# Antibody Variants Against a Bacterial Plasmid Stabilization Protein

The target was a bacterial plasmid stabilization protein: MKITSSRQFTAELKAILNFYLARSEQASIKFRNDLFAKIESIPYMPYRFRKNKSANEENIRDLVFKGYVVVFRIDDTTIKILSIYRYNLPSLLEDEF

The starting antibody Fv, numbered sequentially along its heavy (H:) and light (L:) chains, was: VH: EVQLVQSGAEVKKPGESLKISCKGSGYTFTSYSIGWVRQMPGKGLEWMGIISPSDSDTRYSPSFQGQVTISADKSITTAYLQWSSLKASDTAMYYCARTGYFSAFGYWGQGTLVTVSS VL: DIVMTQTPLSSPVTLGQPASISCRSSQSDRLIARSLYLSWLQQRPGQPPRLLIYDAEKRDSGVPDRFSGSGAGTDFTLKISRVEAEDVGVYYCMQSFEYPYTFGGGTKVEIK

Folding the sequences together gives this model.
């Protein structure tokens, strides 16, 4: 199953990675690698992830990762990563930042 | 201003050891990685490997794994490239480079010419 | 390892005319945000390499706006809108999205 991403996701991820770069390049690389490992797991039983409430579509699901939500769409042969945004969890934010 | 200053040119014989250096200044040394790049005479660029000075995490290209040692001394903000036994085929220009946005090489040393001949 | 294939190998260009350089990464089942980690370097004769473009399209500080980058997925392009004498040199694409980082084979731009 092929994994692709939207331009919106790329722009959003860039902003997040720039935030980590302000601390160090290693922090940015670690966040990216950990995130991509989680995304790589999506094609294995992708409907196990929670349905996105805003889209309210069976094939649009959420991956929660370190205070972020990754929204993706399940197609016949492709997983498309649509967006990533910060999930406001104050206790996690204090630990993460 | 960010600067990477490399050690001077070397003329060596096969079988000799060598350690060349790359001193970083004008930035927080432990916040960015230093990569080493080989350029054989008349040839393109080859990524040899990279080190994170904060934890010494080091990654090598498969072509260079076991052939060189990359290290850093964060107390003097210096990265190193080292051979235990040089070969004539090690004759090349060697660059160090510091990463920047998304690990692009934003800053480069002046290069160290290593000549290995009998 | 990701192979970066550049074309053309050599690009002789008349002064003031455009030049276009392609870079293609080897195929993968994963195409996530690869453009963020695609950069272009310029190496003028006798000089160290210099960063021109990062994030596939962003010019580094001091790079003239005649240089532009584009692309996504596996296909990327560097364009010089009007080649000047100072643009002579070898241009490399580089990927930094996974180890080992790899360069393209280089494209020599020269004035004919």
């Amino acid at each position: 199953m092929k994994i692709t991403s939207s331009r919106q996701f790329t722009a959003e991820l860039k902003a997040i990675l720039n935030f980590y770069l302000a601390r160090s390049e290693q922090a940015s690389i670690k966040f990216r690698n950990d995130l991509f490992a989680k995304i790589e797991s999506i094609p294995y039983m992708p409907y196990r992830f929670r349905k996105n409430k805003s889209a309210n579509e069976e094939n649009i699901r959420d991956l929660v990762f370190k205070g972020y939500v990754v929204v993706f769409r399940i197609d016949d042969t492709t997983i498309k990563i649509l967006s990533i945004y910060r999930y406001n969890l104050p206790s996690l934010l204090e630990d993460e930042f | 201003e960010v600067q990477l200053v490399q050690s001077g040119a070397e003329v060596k014989k096969p079988g000799e050891s060598l350690k060349i250096s790359c001193k970083g200044s004008g930035y927080t040394f432990t916040s960015y990685s230093i990569g080493w790049v080989r350029q054989m005479p008349g040839k393109g660029l080859e990524w040899m490997g990279i080190i994170s000075p904060s934890d010494s995490d080091t990654r090598y290209s498969p072509s260079f794994q076991g052939q060189v040692t990359i290290s850093a001394d964060k107390s003097i903000t210096t990265a190193y490239l080292q051979w235990s036994s040089l070969k004539a085929s090690d004759t090349a220009m060697y660059y160090c480079a510091r990463t920047g946005y998304f690990s692009a090489f934003g800053y480069w040393g002046q290069g160290t010419l290593v000549t290995v001949s009998s | 390892d990701i192979v970066m294939t550049q074309t053309p190998l050599s690009s002789p260009v008349t002064l003031g005319q455009p030049a276009s350089i392609s870079c293609r990464s080897s195929q993968s089942d994963r195409l996530i945000a690869r453009s963020l980690y695609l950069s272009w370097l310029q190496q003028r004769p006798g000089q160290p390499p210099r960063l021109l473009i990062y994030d596939a399209e962003k010019r580094d500080s001091g790079v003239p706006d005649r240089f532009s980058g584009s692309g996504a997925g596996t296909d990327f392009t560097l364009k010089i809108s009007r080649v000047e004498a100072e643009d002579v040199g070898v241009y490399y694409c580089m990927q930094s999205f996974e180890y080992p980082y790899t360069f393209g084979g280089g494209t020599k731009v020269e004035i004919k």

All structures and binding outcomes here were computed, not measured.

## Round 1: L:Asp29Met + L:Leu31Gln + L:Phe97Glu

L:Asp29 and L:Leu31, in CDR-L1, hydrogen-bonded backbone to backbone with target Ile3, while L:Phe97 in CDR-L3 grazed target Arg32. The three edits pushed predicted binding sharply downward. No reliable pose emerged, so the contacts could not explain the loss or assign it to one edit.

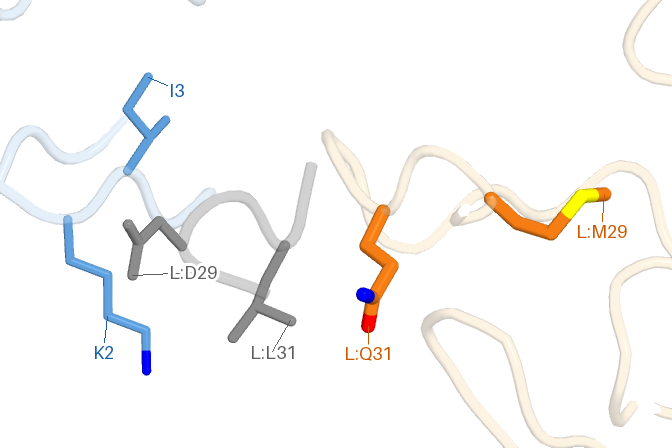
L:Leu31Gln and L:Asp29Met near target Lys2 and Ile3, with old side chains gray, new ones orange and target residues blue. Each close-up shows one of several predicted models, with close polar atoms joined by dashes; only those that persist from model to model count as bonds in the text.

## Round 2: H:Ser54Asn + L:Leu36His

H:Ser54 in CDR-H2 hydrogen-bonded to target Gln26, and L:Leu36 in CDR-L1 lay against target Thr10, Leu13 and Lys14. The edited binder was a far weaker predicted hit than the incumbent, still the starting design. Its placement was uncertain. A polar ring may have suited leucine's largely aliphatic patch poorly, although neither edit was tested alone.

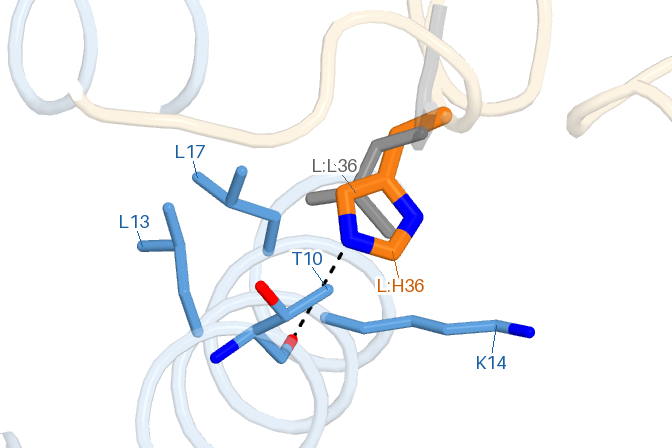
L:Leu36His beside target Thr10, Leu13, Lys14 and Leu17.

## Round 3: L:Tyr37Ile

L:Tyr37 in CDR-L1 rested against target Arg32. Predicted binding with isoleucine there worsened greatly, and the complex could not be modelled with confidence. An aromatic ring offers arginine a broad, flat face, which a shorter, branched side chain probably could not replace.

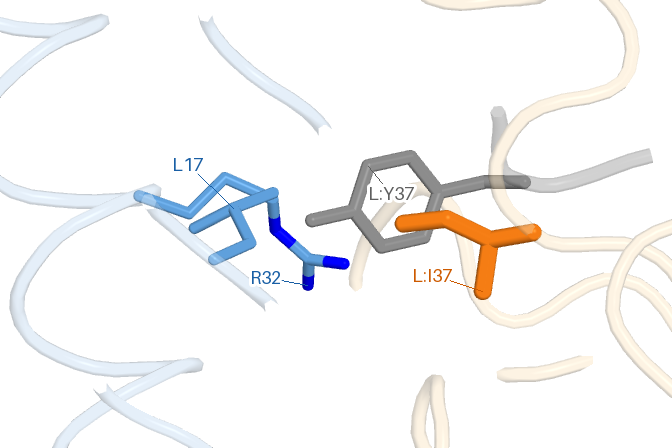
L:Tyr37Ile with target Leu17 and Arg32.

## Round 4: L:Arg30Gln

L:Arg30 in CDR-L1 lay against target Glu40 and formed a salt bridge with it. In this binder, glutamine did not appreciably alter predicted binding, and the incumbent stayed.

L:Gln30 formed a backbone hydrogen bond with target Ile3, while L:Leu31 lost its own and met target Phe36. L:Ile32 left target Ile3 and Phe9, but the loop's backbone gained bonds to target Ser5 and Thr10. The salt bridge thus seemed replaceable, perhaps because this rearrangement compensated.

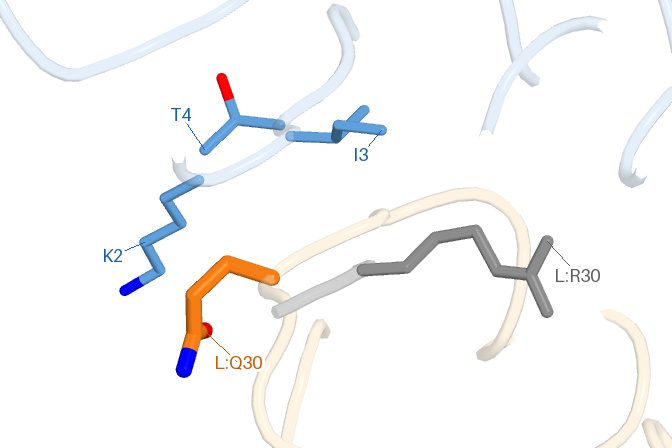
L:Arg30Gln near target Lys2, Ile3 and Thr4, with the old binder superimposed on the new pose.

## Round 5: H:Phe102Tyr + L:Leu31Ile + L:Ala33Gly

H:Phe102 in CDR-H3 covered target Lys14 and Leu17. In CDR-L1, L:Leu31 paired with the backbone of target Ile3, and L:Ala33 touched target Thr10 while its backbone bonded to target Ser5. Together, the edits drove predicted binding steeply downward. Without a dependable structure, their separate effects remained unexplained.

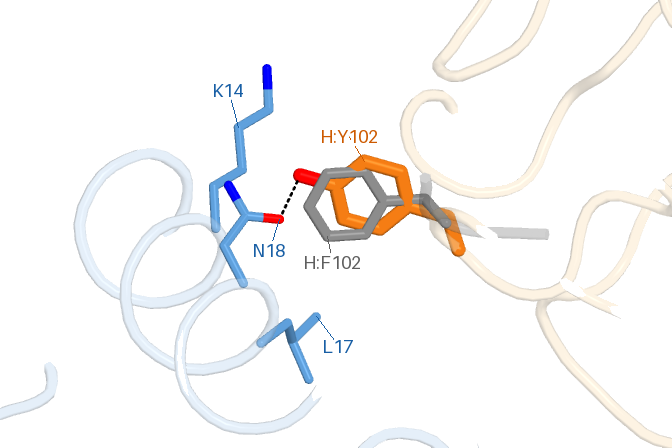
H:Phe102Tyr beside target Lys14, Leu17 and Asn18.

## Round 6: L:Ala33Gly

This round changed only L:Ala33, the partner of target Ser5 and Thr10. The glycine variant was a weaker predicted hit than the incumbent and had no well-defined pose. Losing the methyl group probably cost packing and loosened the loop. The drop was smaller than in round 5, suggesting that at least one other edit there had added harm.

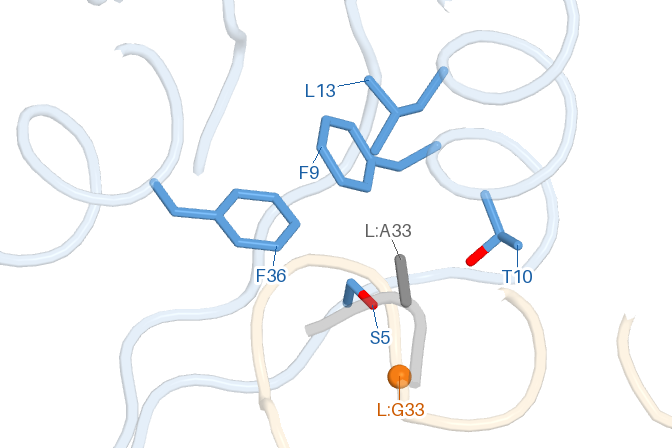
L:Ala33Gly among target Ser5, Phe9, Thr10, Leu13 and Phe36, with the variant superimposed on the earlier design's pose.

## Round 7: H:Ser31Thr + L:Lys58Thr + L:Asp60Ala

H:Ser31 in CDR-H1 touched target Ser24 and paired with the backbone of target Glu25. In CDR-L2, L:Lys58 sat near the likewise positive target Lys14, and L:Asp60 had no lasting target contact. Predicted binding with these edits improved, and the variant became the incumbent.

H:Thr31 kept only the backbone bond, L:Thr58 skimmed target Lys14, and L:Ala60 remained unengaged. L:Asp55 lost its packing against target Lys14, and L:Ser96 its bond to target Arg32. Relief of the repulsion between lysines was a plausible cause of the gain, though no variant isolated it.

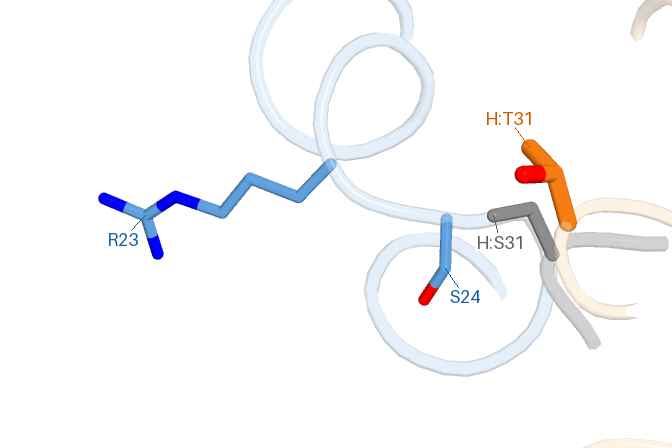
H:Ser31Thr next to target Arg23 and Ser24.

## Round 8: L:Arg34Ala

L:Arg34 lay in CDR-L1 without a persistent target partner. In this binder, alanine boosted predicted binding, and the edit was carried forward.

L:Ala34 was equally unengaged, but its neighbours gained contacts. L:Leu31 added a backbone bond with target Ser5, and L:Tyr37 hydrogen-bonded to target Arg32 and reached target Phe36, although H:Ser52 lost its bond to target Gln26. Removing a bulky, charged side chain may have let the loop settle more closely.

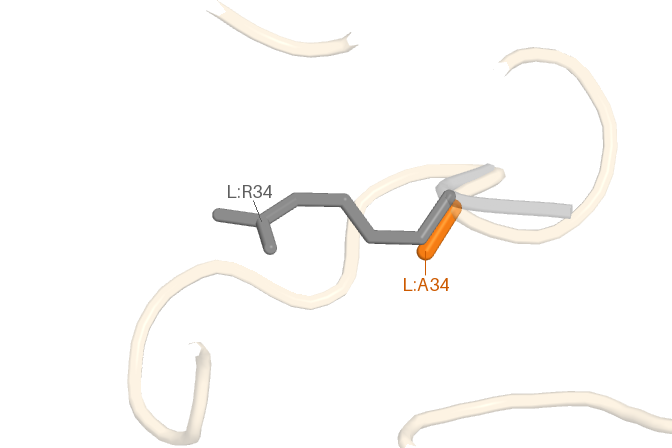
L:Arg34Ala, with no target residue near enough to be drawn.

## Round 9: H:Asp55Ala + L:Arg30Leu + L:Ala33Asn

H:Asp55 in CDR-H2 hydrogen-bonded to target Gln26, L:Arg30 paired with target Glu40, and L:Ala33 engaged target Ser5, Phe9 and Thr10. These edits sent predicted binding far downward.

H:Ala55 and L:Leu30 found no stable partners. L:Asn33 bonded to target Thr10, but both backbone bonds to target Ile3 disappeared. Asparagine may have been too large for alanine's niche, though the other edits could have contributed.

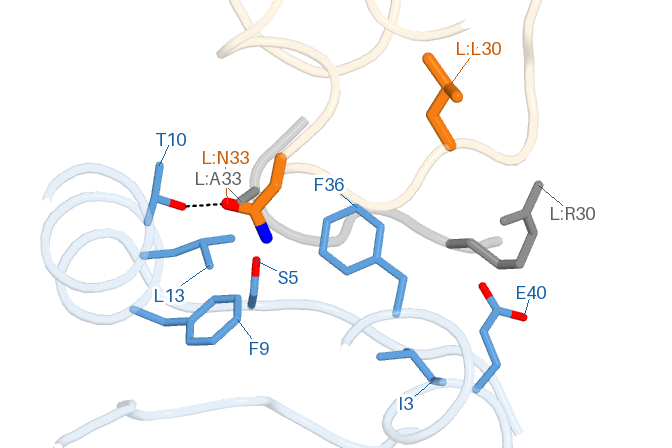
L:Ala33Asn and L:Arg30Leu amid target residues including Ile3, Ser5, Phe9, Thr10 and Glu40.

## Round 10: H:Ser103Lys + L:Thr58Gln

H:Ser103 in CDR-H3 brushed target Glu25 and Ile29, as L:Thr58 did target Lys14. The binder with both edits was a much weaker predicted hit than the incumbent and could not be placed reliably. Lysine may have lacked room despite the nearby negative charge, but its effect was inseparable from the glutamine's.

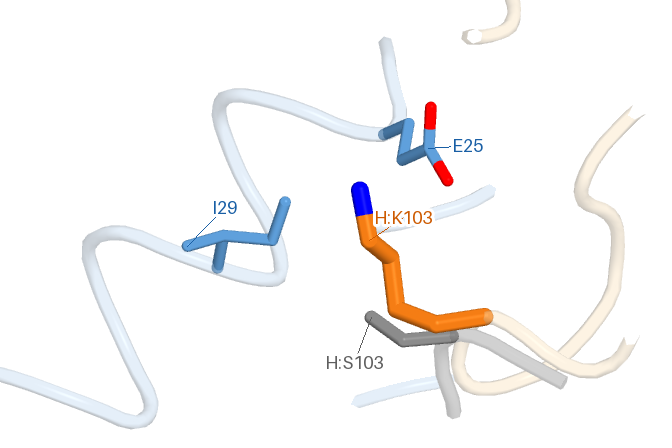
H:Ser103Lys near target Glu25 and Ile29.

## Round 11: H:Phe102Tyr + L:Ala33Gly + L:Ala34Arg

H:Phe102 lay on target Lys14 and Leu17, L:Ala33 met target Ser5, Phe9 and Thr10, and L:Ala34 had no regular partner. Predicted binding with the three edits worsened.

H:Tyr102 kept the packing and added a hydrogen bond to target Asn18. However, L:Gly33 only grazed target Phe36, L:Arg34 stayed unengaged, and the backbone pairing with target Ile3 was lost. Rounds 6 and 8 pointed to the light-chain edits as the likelier causes.

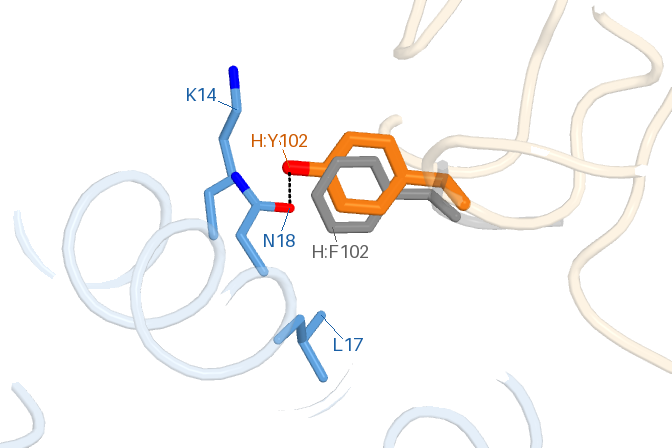
H:Phe102Tyr with target Lys14, Leu17 and Asn18.

## Round 12: H:Thr31Ser + H:Asp55Asn + L:Leu31Glu

H:Thr31 bonded to the backbone of target Glu25, and H:Asp55 to target Gln26. L:Leu31 ran along a target strand, bonding to Ile3 and Ser5 and resting on Thr4. In this binder, the edits greatly reduced predicted binding.

H:Ser31 kept its bond, whereas H:Asn55 disengaged. L:Glu31 gained a salt bridge to target Lys2 but lost the packing on target Thr4 and the backbone pairing with target Ser5. The charge pair apparently could not offset the combined losses.

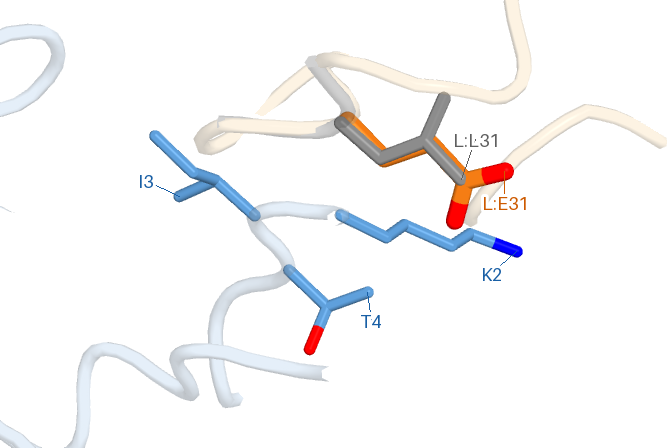
L:Leu31Glu alongside target Lys2, Ile3 and Thr4.

## Round 13: L:Leu31Phe

L:Leu31, lying along target Ile3, Thr4 and Ser5, was now changed alone. Phenylalanine pushed predicted binding sharply downward.

The ring settled against target Ile3, Phe36 and Ile39, the patch used by L:Ile32 in the incumbent. Hydrogen bonds from L:Asp29, L:Ala33 and the edited residue to the target strand vanished. The larger side chain probably gained its hydrophobic contacts by pulling the loop out of register.

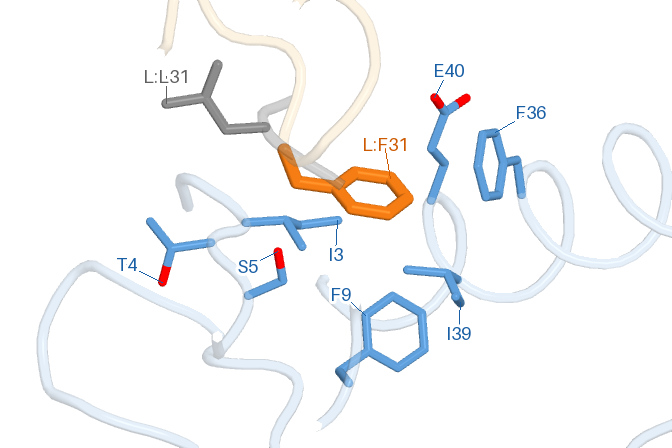
L:Leu31Phe among target residues including Ile3, Ser5, Phe36 and Ile39.

## Round 14: L:Arg30Gly + L:Glu57Asp

L:Arg30 held its salt bridge to target Glu40, while L:Glu57 in CDR-L2 made no consistent contact. The resulting binder was a far weaker predicted hit than the incumbent.

Neither new residue engaged the target, and backbone pairing with target Ile3 and Ser5 was lost. Since glutamine had earlier been tolerated in place of L:Arg30, glycine's flexibility seemed a likelier cause than the missing charge, although L:Glu57Asp could not be excluded.

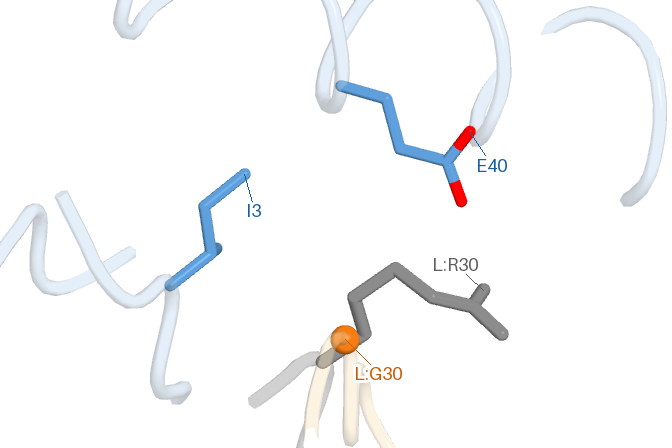
L:Arg30Gly with target Ile3 and Glu40.

## Round 15: H:Asp55Thr + L:Ile32Leu

H:Asp55 bonded to target Gln26, and L:Ile32 in CDR-L1 nestled among target Ile3, Phe9, Phe36 and Ile39. Predicted binding with this pair worsened.

H:Thr55 disengaged, and H:Ser54 also lost its bond to target Gln26. L:Leu32 exchanged target Phe9 for Thr4 and Ile81, while L:Asp29 lost its bond to target Ile3. Either the altered branching or the thinner hydrogen-bond network could have been responsible.

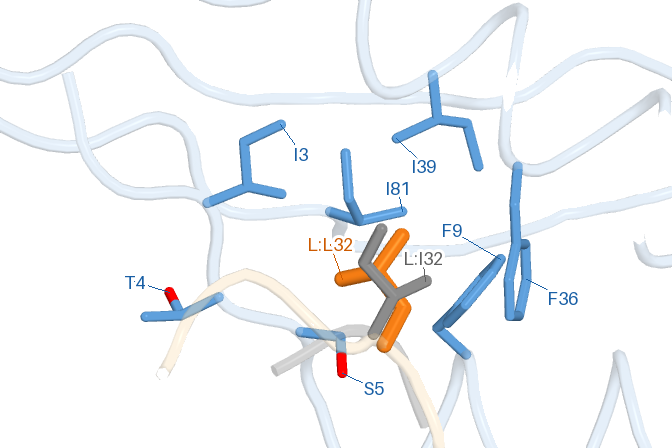
L:Ile32Leu amid target residues including Ile3, Phe9, Phe36, Ile39 and Ile81.

## Round 16: H:Gly100Lys + L:Ser28Tyr

H:Gly100 in CDR-H3 and L:Ser28 in CDR-L1 made glancing contact with target Glu25 and Lys2, respectively. In this binder, the edits severely reduced predicted binding.

H:Lys100 lay against target Leu21 without forming a salt bridge to target Glu25, and L:Tyr28 still only brushed target Lys2. These modest contact changes did not explain the loss.

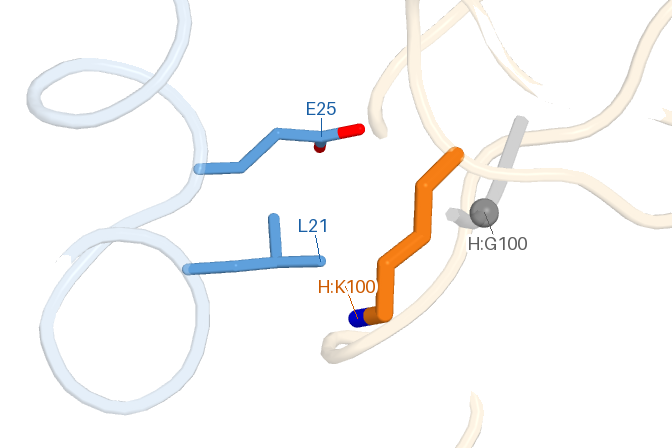
H:Gly100Lys near target Leu21 and Glu25.

## Round 17: H:Thr99Tyr

H:Thr99 in CDR-H3 hydrogen-bonded to target Glu25. Tyrosine drove predicted binding far downward and left no trustworthy pose. Both residues carry a hydroxyl, but tyrosine holds it much farther from the backbone, so it probably overshot the glutamate and crowded the site.

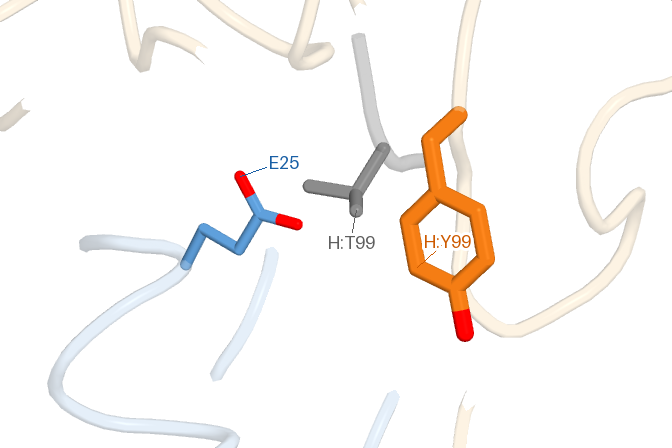
H:Thr99Tyr beside target Glu25.

## Round 18: H:Thr31Ser + H:Tyr32Asn

In CDR-H1, H:Thr31 paired with the backbone of target Glu25, and H:Tyr32 leaned on the same residue. The binder with both edits was a stronger predicted hit than the incumbent and replaced it.

H:Ser31 kept the backbone bond, while H:Asn32 scarcely reached target Glu25. H:Ser52 regained its bond to target Gln26, and L:Ile32 added contact with target Glu40. Smaller side chains may have eased the antibody's seating, but neither edit could be credited alone.

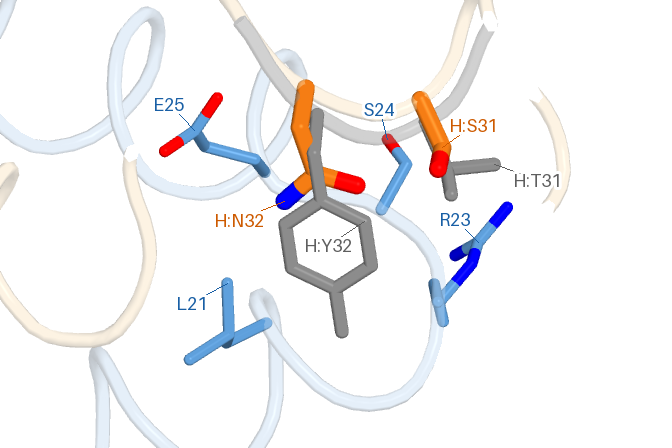
H:Thr31Ser and H:Tyr32Asn near target Leu21, Arg23, Ser24 and Glu25.

## The design with H:Tyr32Asn + L:Arg34Ala + L:Lys58Thr + L:Asp60Ala

The round 18 variant was the best overall, with predicted binding far above that of the start. Its sequence was: VH: EVQLVQSGAEVKKPGESLKISCKGSGYTFTSNSIGWVRQMPGKGLEWMGIISPSDSDTRYSPSFQGQVTISADKSITTAYLQWSSLKASDTAMYYCARTGYFSAFGYWGQGTLVTVSS VL: DIVMTQTPLSSPVTLGQPASISCRSSQSDRLIAASLYLSWLQQRPGQPPRLLIYDAETRASGVPDRFSGSGAGTDFTLKISRVEAEDVGVYYCMQSFEYPYTFGGGTKVEIK

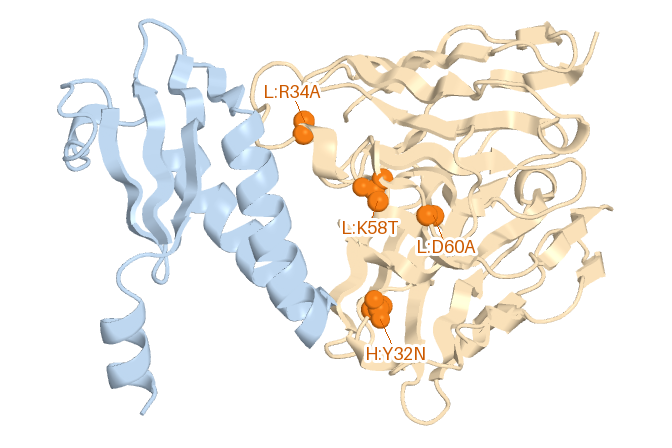
The whole final complex, with the target pale blue, the binder pale orange and side chains that differ from the start as orange spheres.

## What the target wants from a binder

The predictions favored a CDR-L1 whose backbone paired with the target strand at Ile3 and Ser5. The preferred side chains were leucine at L:31, isoleucine at L:32 for the hydrophobic patch, and small alanines at L:33 and L:34. Aliphatic L:Leu36 lay along the target helix, and aromatic L:Tyr37 met target Arg32 and Phe36. Position L:30 accepted arginine or glutamine, both long and polar.

On the heavy chain, the models favored compact polar residues around target Glu25 and Gln26: H:Ser31, H:Asn32, H:Ser33, H:Ser52, H:Ser54 and H:Thr99. Aromatic H:Tyr101 and H:Phe102 covered the target helix from Lys14 to Leu21. Target Lys14 was best matched by acidic L:Asp55 and a small, neutral residue at L:58. Several of these preferences rested only on modelled contacts or combined edits.

The predictions disfavored variants with glycine at L:30 or L:33, a replacement for L:Leu31, no ring at L:37, or bulk at H:99, H:100 or H:103. A new side-chain contact was generally a poor trade when it came with the loss of backbone pairing along the target strand.